A binder for this site on the co-chaperone DjlA N-terminal domain-containing protein from Flavobacteriaceae faced a mixed chemical problem. The site's helices offered leucine, isoleucine and tyrosine side chains to bury, but these lay among glutamates, lysines and arginines, whose charges are costly to remove from water without a partner.

The target sequence: MKTKKLNIKFYQNIAKVFYAVAKSDNSINMHEIKALKQVVKDKWLMIDETFDMFGTDTAYQIEVVFDWLYSKNATTEDCFTDFLEYYNNYSYFFTREIKQLIIETSYRIAEAFKGKNKAELLILEKLEHELTRLVS

The starting binder, a nanobody: EVQLVESGGGLVKPGGSLRLSCAASGFTIRYNAMAWFRQAPGKEREFVSKILAFGLTYYADSVKGRFTISRDNAKNSLYLQMNSLRAEDTAVYYCARLDLGGSGDFDIWGQGTLVTVSS

A model of the two together, with the target as the first chain:
């Protein structure tokens, strides 16, 4: 059985789906950003112990790329598409535990600001479908 | 260690109501898609209802408007409220968890609870 070994590119690419969820109604609020940072601190830092050349846990790349996408005003569609391309090409990284955490993180972002809207619900349904569909 | 245990089945008259429960252990239902299926004697197992991780619900046409799926995250339990029961609802009812492993199917099943609708 293949043992997953996560890297910087993995964290950079999952940041795209979290950004897509946050951006789905064309705006990002501070509650969503705070929710993401809390989940990174509580959960993603616990996944493995990989550090960059400055001694920083690579899981913080989630926040780094999220902030960069925000600064570039990236679109939901481009980011979700990029995530799906990575997911389909590197599916061996996406264990049950990783998929569960992606789902949890995405829902915490969507729930961070009261009143999940239709756009957030649609992207979350699509995400769950893609993570659970038969892969051949 | 991962388990689903159904309860609440029994004998009920046509037009009656029954509430099924499914207790989960070894995992949390909060972030998992969960479903109810049923299997009548001599028939294939059929979909009844599902609830996605984020709360959207789906129903088979045969039960829509009569059955309601729900969950209680604090009790780690899934429910099926069945109203206006008919003889054709007689079946063993199973709860199941959608597999995140990419099989496109359900990976954890309970042992089932029997519902009999009879006058």
């Amino acid at each position: 059985m293949k043992t997953k070994k996560l890297n910087i590119k993995f964290y950079q690419n999952i940041a795209k789906v979290f950004y897509a969820v946050a951006k789905s109604d064309n705006s990002i609020n501070m509650h969503e950003i705070k929710a993401l940072k809390q989940v990174v601190k509580d959960k993603w830092l616990m996944i493995d112990e990989t550090f960059d050349m400055f001694g920083t846990d690579t899981a913080y790349q989630i926040e780094v790329v999220f902030d960069w996408l925000y600064s570039k005003n990236a679109t939901t569609e481009d980011c979700f598409t990029d995530f799906l391309e990575y997911y389909n090409n590197y599916s061996y990284f996406f264990t049950r535990e990783i998929k569960q955490l992606i789902i949890e993180t995405s829902y915490r972002i969507a729930e961070a600001f009261k009143g999940k809207n239709k756009a957030e619900l649609l992207i979350l349904e699509k995400l769950e479908h893609e993570l659970t569909r038969l892969v051949s | 260690e991962v388990q689903l245990v159904e309860s609440g089945g029994g004998l009920v008259k046509p037009g009656g109501s029954l509430r099924l429960s499914c207790a989960a252990s070894g995992f949390t239902i909060r972030y998992n898609a969960m479903a109810w299926f049923r299997q009548a004697p001599g028939k294939e197992r059929e979909f009844v209802s599902k609830i996605l991780a984020f709360g959207l619900t789906y129903y088979a046409d045969s039960v829509k408007g009569r059955f309601t799926i729900s969950r209680d995250n604090a009790k780690n339990s899934l429910y099926l409220q069945m109203n206006s029961l008919r003889a054709e609802d007689t079946a063993v009812y199973y709860c199941a968890r959608l597999d995140l492993g990419g099989s496109g199917d359900f990976d954890i099943w309970g042992q089932g609870t029997l519902v009999t609708v009879s006058s």

Every structure and binding outcome described here was predicted by computer, and none was measured. Residues are numbered sequentially along each chain, without an antibody numbering scheme.

All three binding loops initially met the target: CDR1 around its Gln100, Glu104 and Tyr107, CDR2 around Leu124, Glu125 and Glu128, and CDR3 between Arg96 and Val135. In each round, a script mutated the best design so far, called the parent sequence, and the variant was compared with it.

## Round 1: D99E

The binder's Asp99, in CDR3, only grazed target Arg96 and Thr132. Lengthening it to glutamate was expected to hurt, and the parent sequence was kept. The variant could not be placed reliably on the target. Since the charge was unchanged, side-chain length may have mattered to the loop's shape.

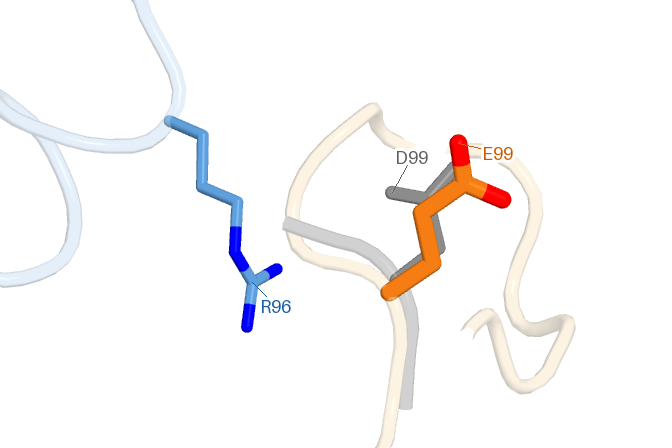
D99E beside target Arg96, with the old side chain in gray, the new one in orange and the target's residues in blue. Only one of the repeated predictions is pictured each time, with dashes for its possible hydrogen bonds; the text follows the consensus of the predictions, so the two can differ.

## Round 2: N32Y + L52E

In CDR1, Asn32 formed a hydrogen bond with target Gln100, while Leu52 in CDR2 rested against target Glu128. Together the mutations were predicted to stabilize the complex, and both entered the parent sequence.

Tyr32 now lay against Gln100. Glu52 kept the contact with Glu128, despite sharing a negative charge with it and with nearby target Glu125. Binder Arg30 gained contact with target Tyr107, and the backbone of binder Ala33 bonded to Glu128, while binder Tyr31 lost its Tyr107 contact and its backbone hydrogen bond to Gln100. The larger ring or the rearranged loops may have outweighed the repulsion, but neither mutation could be credited alone.

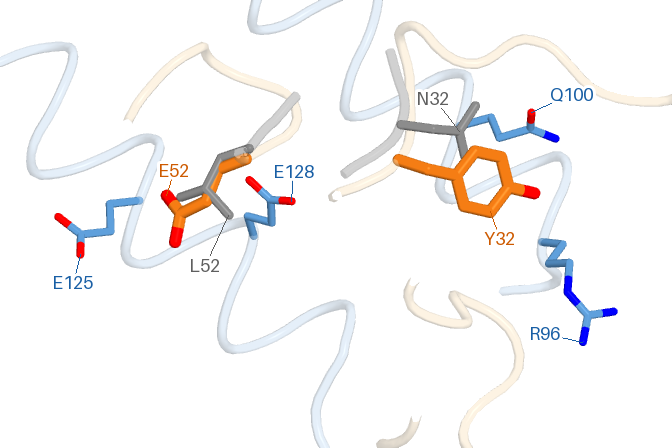
N32Y + L52E with target Arg96, Gln100, Glu125 and Glu128.

## Round 3: Y58H + D99Q

Tyr58 of CDR2 was hydrogen-bonded to target Glu125, and binder Asp99 by now formed a salt bridge with target Arg96. Replacing both was computed to be highly unfavorable, and the pair was dropped. No dependable bound structure emerged. Neutral glutamine cannot form a salt bridge and histidine reaches less far than tyrosine, so either change could have contributed.

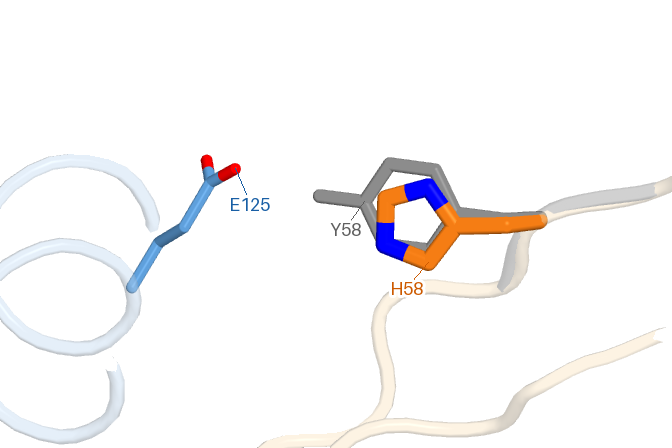
Y58H near target Glu125, with the variant superimposed on the parent's pose.

## Round 4: Y32F

The binder's Tyr32 leaned on target Gln100, and phenylalanine removed only its hydroxyl. This was predicted to destabilize the complex severely, so tyrosine stayed. The variant's position on the target was uncertain. Asparagine and tyrosine can both form side-chain hydrogen bonds, which suggested that a polar group mattered beside Gln100.

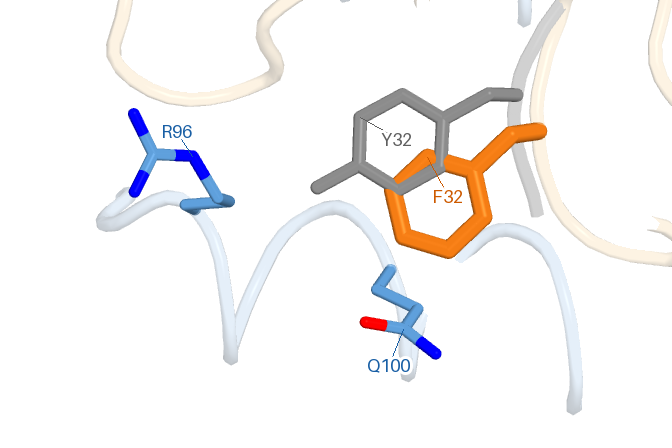
Y32F with target Arg96 and Gln100.

## Round 5: Y31F + E52Y

Tyr31 of CDR1 contacted target Ile103 and Glu104, while binder Glu52 sat against target Glu128 and near Glu125. The double mutation was expected to hurt greatly and was discarded. With no trustworthy model of the complex, the lost hydroxyl at position 31 could not be separated from the added bulk and lost charge at position 52.

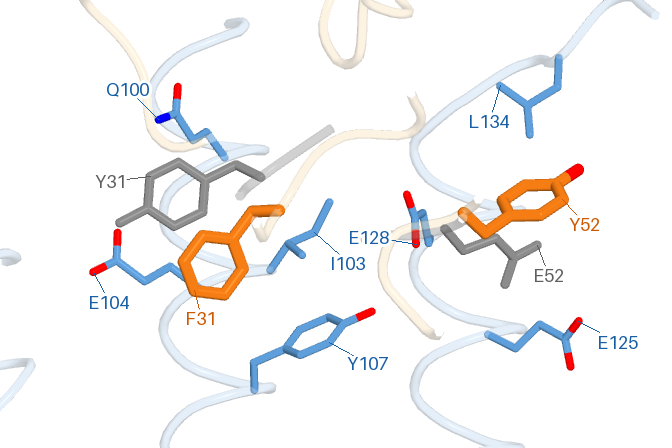
Y31F + E52Y among target residues including Ile103, Glu104, Tyr107, Glu125 and Glu128.

## Round 6: L56K

Leu56 in CDR2 presented a nonpolar side chain to target Glu125. Lysine there was computed to be favorable and was carried forward.

Lys56 preserved the contact and added a salt bridge to Glu125. Binder Glu52 also gained a hydrogen bond to target His129, while those from binder Ala33 to target Glu128 and from binder Tyr58 to Glu125 disappeared. Lysine probably suited this acidic patch because its hydrocarbon stem could stand in for leucine while its tip supplied positive charge.

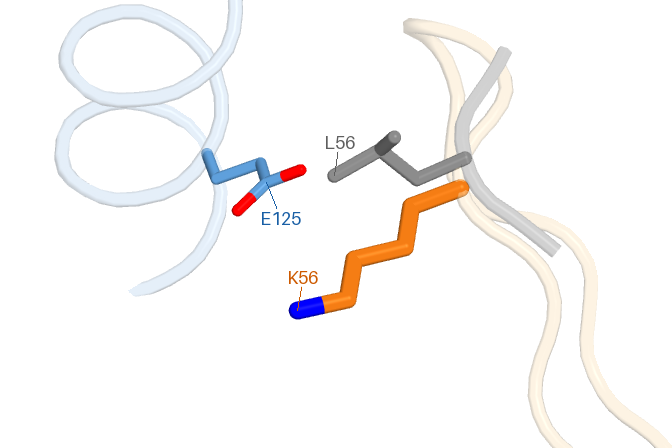
L56K beside target Glu125.

## Round 7: T28D

Thr28 in CDR1 had no consistent contact with the target. Aspartate in its place was expected to help, and it joined the parent sequence.

Asp28 had no consistent partner either. Binder Tyr31 regained contact with target Tyr107, but binder Arg30 lost a hydrogen bond to that tyrosine, and Lys56 lost its salt bridge to target Glu125. These contacts did not readily explain the gain, which may have come indirectly through the shape of CDR1.

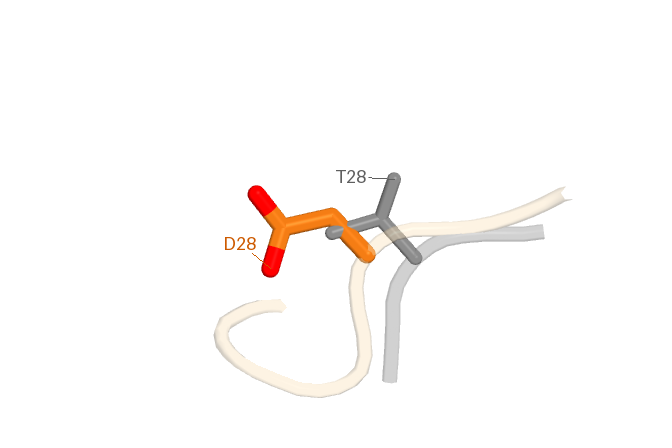
T28D, with no target residue near enough to be drawn.

## Round 8: G102Y + G104E

In CDR3, Gly102 made a backbone-to-backbone hydrogen bond with target Val135, and Gly104 brushed target Thr132, Arg133 and Leu134. Exchanging both glycines was predicted to destabilize the complex strongly, leaving the parent sequence in place. No clear binding arrangement was found. Glycine permits close approaches and unusual backbone angles, and one or both positions may have needed that freedom.

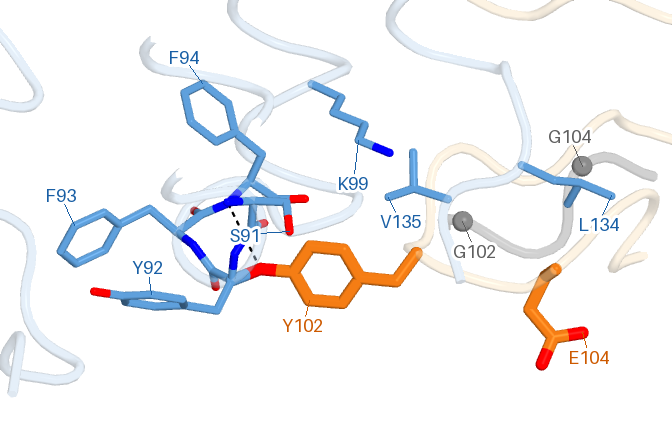
G102Y + G104E with target residues including Tyr92, Phe93, Lys99, Leu134 and Val135.

## Round 9: I29L

Ile29 in CDR1 made no lasting contact with the target. Its isomer leucine was computed to be roughly neutral and was not adopted. Leu29 likewise had no regular partner, so the interface probably felt little of the altered branching.

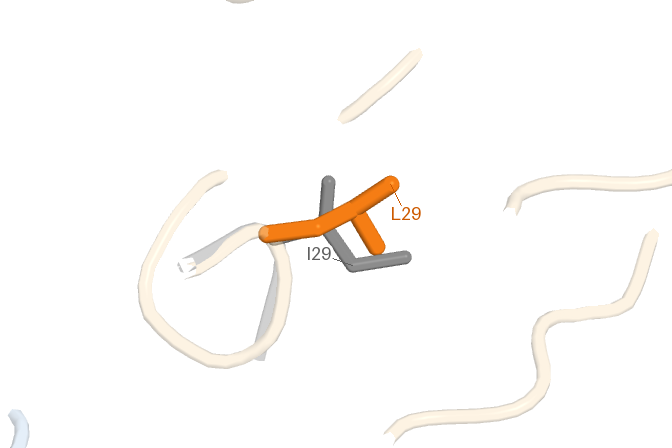
I29L, with no target residue within drawing distance.

## Round 10: E52L + K56L

These mutations restored the original CDR2 leucines, where Glu52 met target Glu128 and Lys56 met target Glu125. The reversion was expected to hurt badly and was rejected. The resulting complex could not be modelled with confidence. Losing lysine near the target's acids plausibly contributed, as round 6 suggested. However, the starting design had formed an interface with both leucines, so their cost may have depended on the other mutations present.

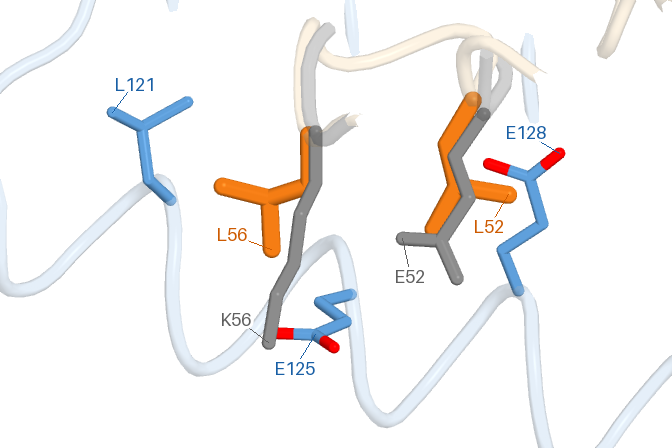
E52L + K56L with target Leu121, Glu125 and Glu128.

## Round 11: K56Y + D99Y

Binder Lys56 lay against target Glu125, and binder Asp99 paired with target Arg96. Tyrosine at both positions was computed to be very unfavorable, and neither was kept. No reliable contacts could be read from the variant. Each mutation replaced a complementary charge with a bulky neutral ring, so either might have been responsible.

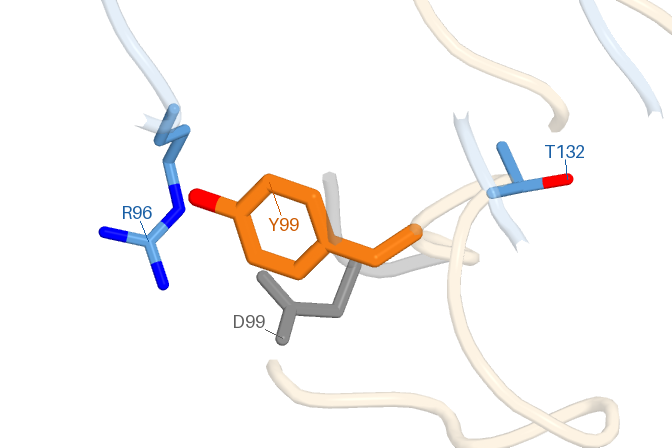
D99Y near target Arg96 and Thr132, with the variant overlaid on the parent's pose.

## Round 12: G101R

Gly101 in CDR3 made only glancing contact with target Arg96. Arginine was predicted to destabilize the complex greatly, and glycine remained. Although the variant's placement was unresolved, a large cation could have repelled Arg96 or distorted the loop.

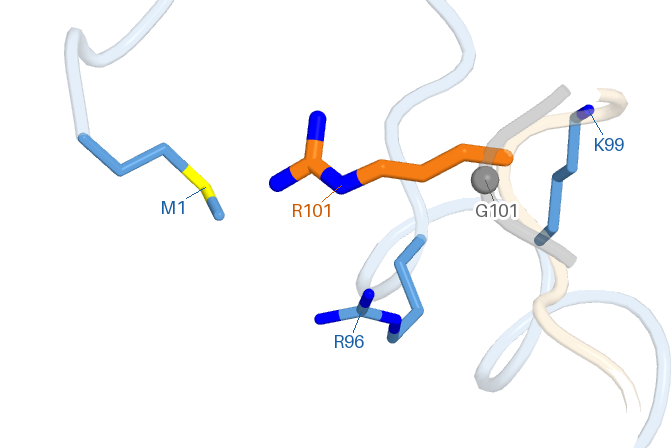
G101R with target Met1, Arg96 and Lys99.

## Round 13: S103V

Ser103 in CDR3 lightly touched target Leu134. The change to valine was expected to hurt considerably and was set aside. Val103 still skimmed Leu134, but the backbone hydrogen bond between binder Gly102 and target Val135 was gone. Valine branches close to the backbone and may have pulled its neighbour out of alignment.

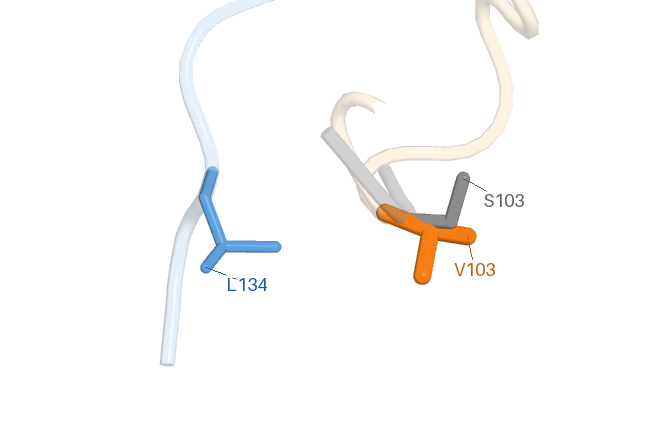
S103V beside target Leu134.

## Round 14: G102A + S103Y

Binder Gly102 held the backbone bond to target Val135, with Ser103 at the fringe of target Leu134. This pair of mutations was computed to be strongly unfavorable, so the parent sequence stood. Ala102 lost the bond and kept only faint contact with Leu134 and Val135, while Tyr103 found no regular partner. The lost backbone pairing was again a likely cause, though either mutation could have disrupted it.

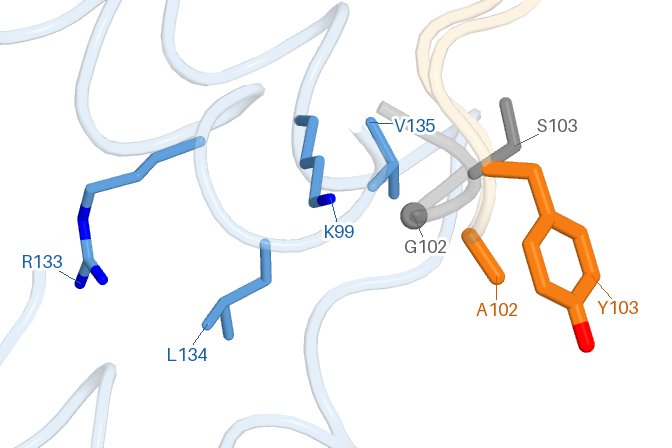
G102A + S103Y with target Lys99, Arg133, Leu134 and Val135.

## Round 15: A53S

Ala53 in CDR2 was hydrogen-bonded through its backbone to target Glu128. Serine was predicted to destabilize the complex and was not retained. Yet Ser53 kept that bond and added a side-chain bond to Glu128, and binder Lys56 recovered its salt bridge with target Glu125. The contacts did not explain the result, although removing water from the hydroxyl may have cost more than its bond returned.

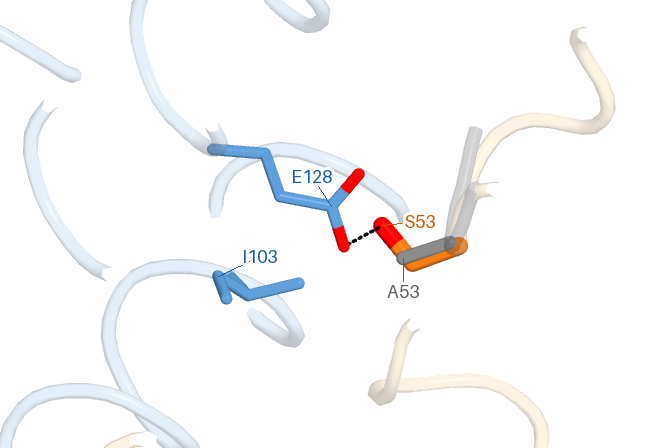
A53S with target Ile103 and Glu128.

## What the predictions favored

The best design carried N32Y + L52E + L56K + T28D. It was predicted to be far more favorable than the start, with moderate confidence in its interface.

The final sequence: EVQLVESGGGLVKPGGSLRLSCAASGFDIRYYAMAWFRQAPGKEREFVSKIEAFGKTYYADSVKGRFTISRDNAKNSLYLQMNSLRAEDTAVYYCARLDLGGSGDFDIWGQGTLVTVSS

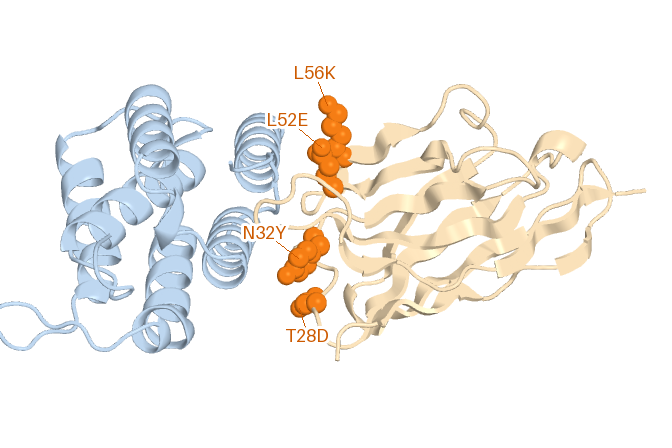
The whole final complex, with the target in pale blue, the binder in pale orange and side chains that differ from the start as orange spheres.

In the final model, binder Tyr31, Phe54 and Leu100 gathered around target Ile103. Binder Arg30, Tyr31 and Phe54 met target Tyr107, Leu98 met target Thr132, and binder Asp99 and Asp107 formed salt bridges with target Arg96. Of these binder residues, Arg30, Phe54, Leu98, Leu100 and Asp107 were never varied, so their importance was inferred from contacts alone.

On the binder, the predictions favored tyrosine at 32, which both lay against and hydrogen-bonded to target Gln100, a short aspartate at 99, and lysine at 56 beside target Glu125. They preferred alanine to serine at 53 and aspartate to threonine at 28, while Glu52 was supported only in combination. They also favored keeping CDR3 residues 101 to 104 small, with Gly102 paired to the backbone of target Val135. They weighed against adding bulk or branching to that stretch, removing the Tyr32 hydroxyl, replacing Asp99, or assuming that an extra hydrogen bond must improve a design.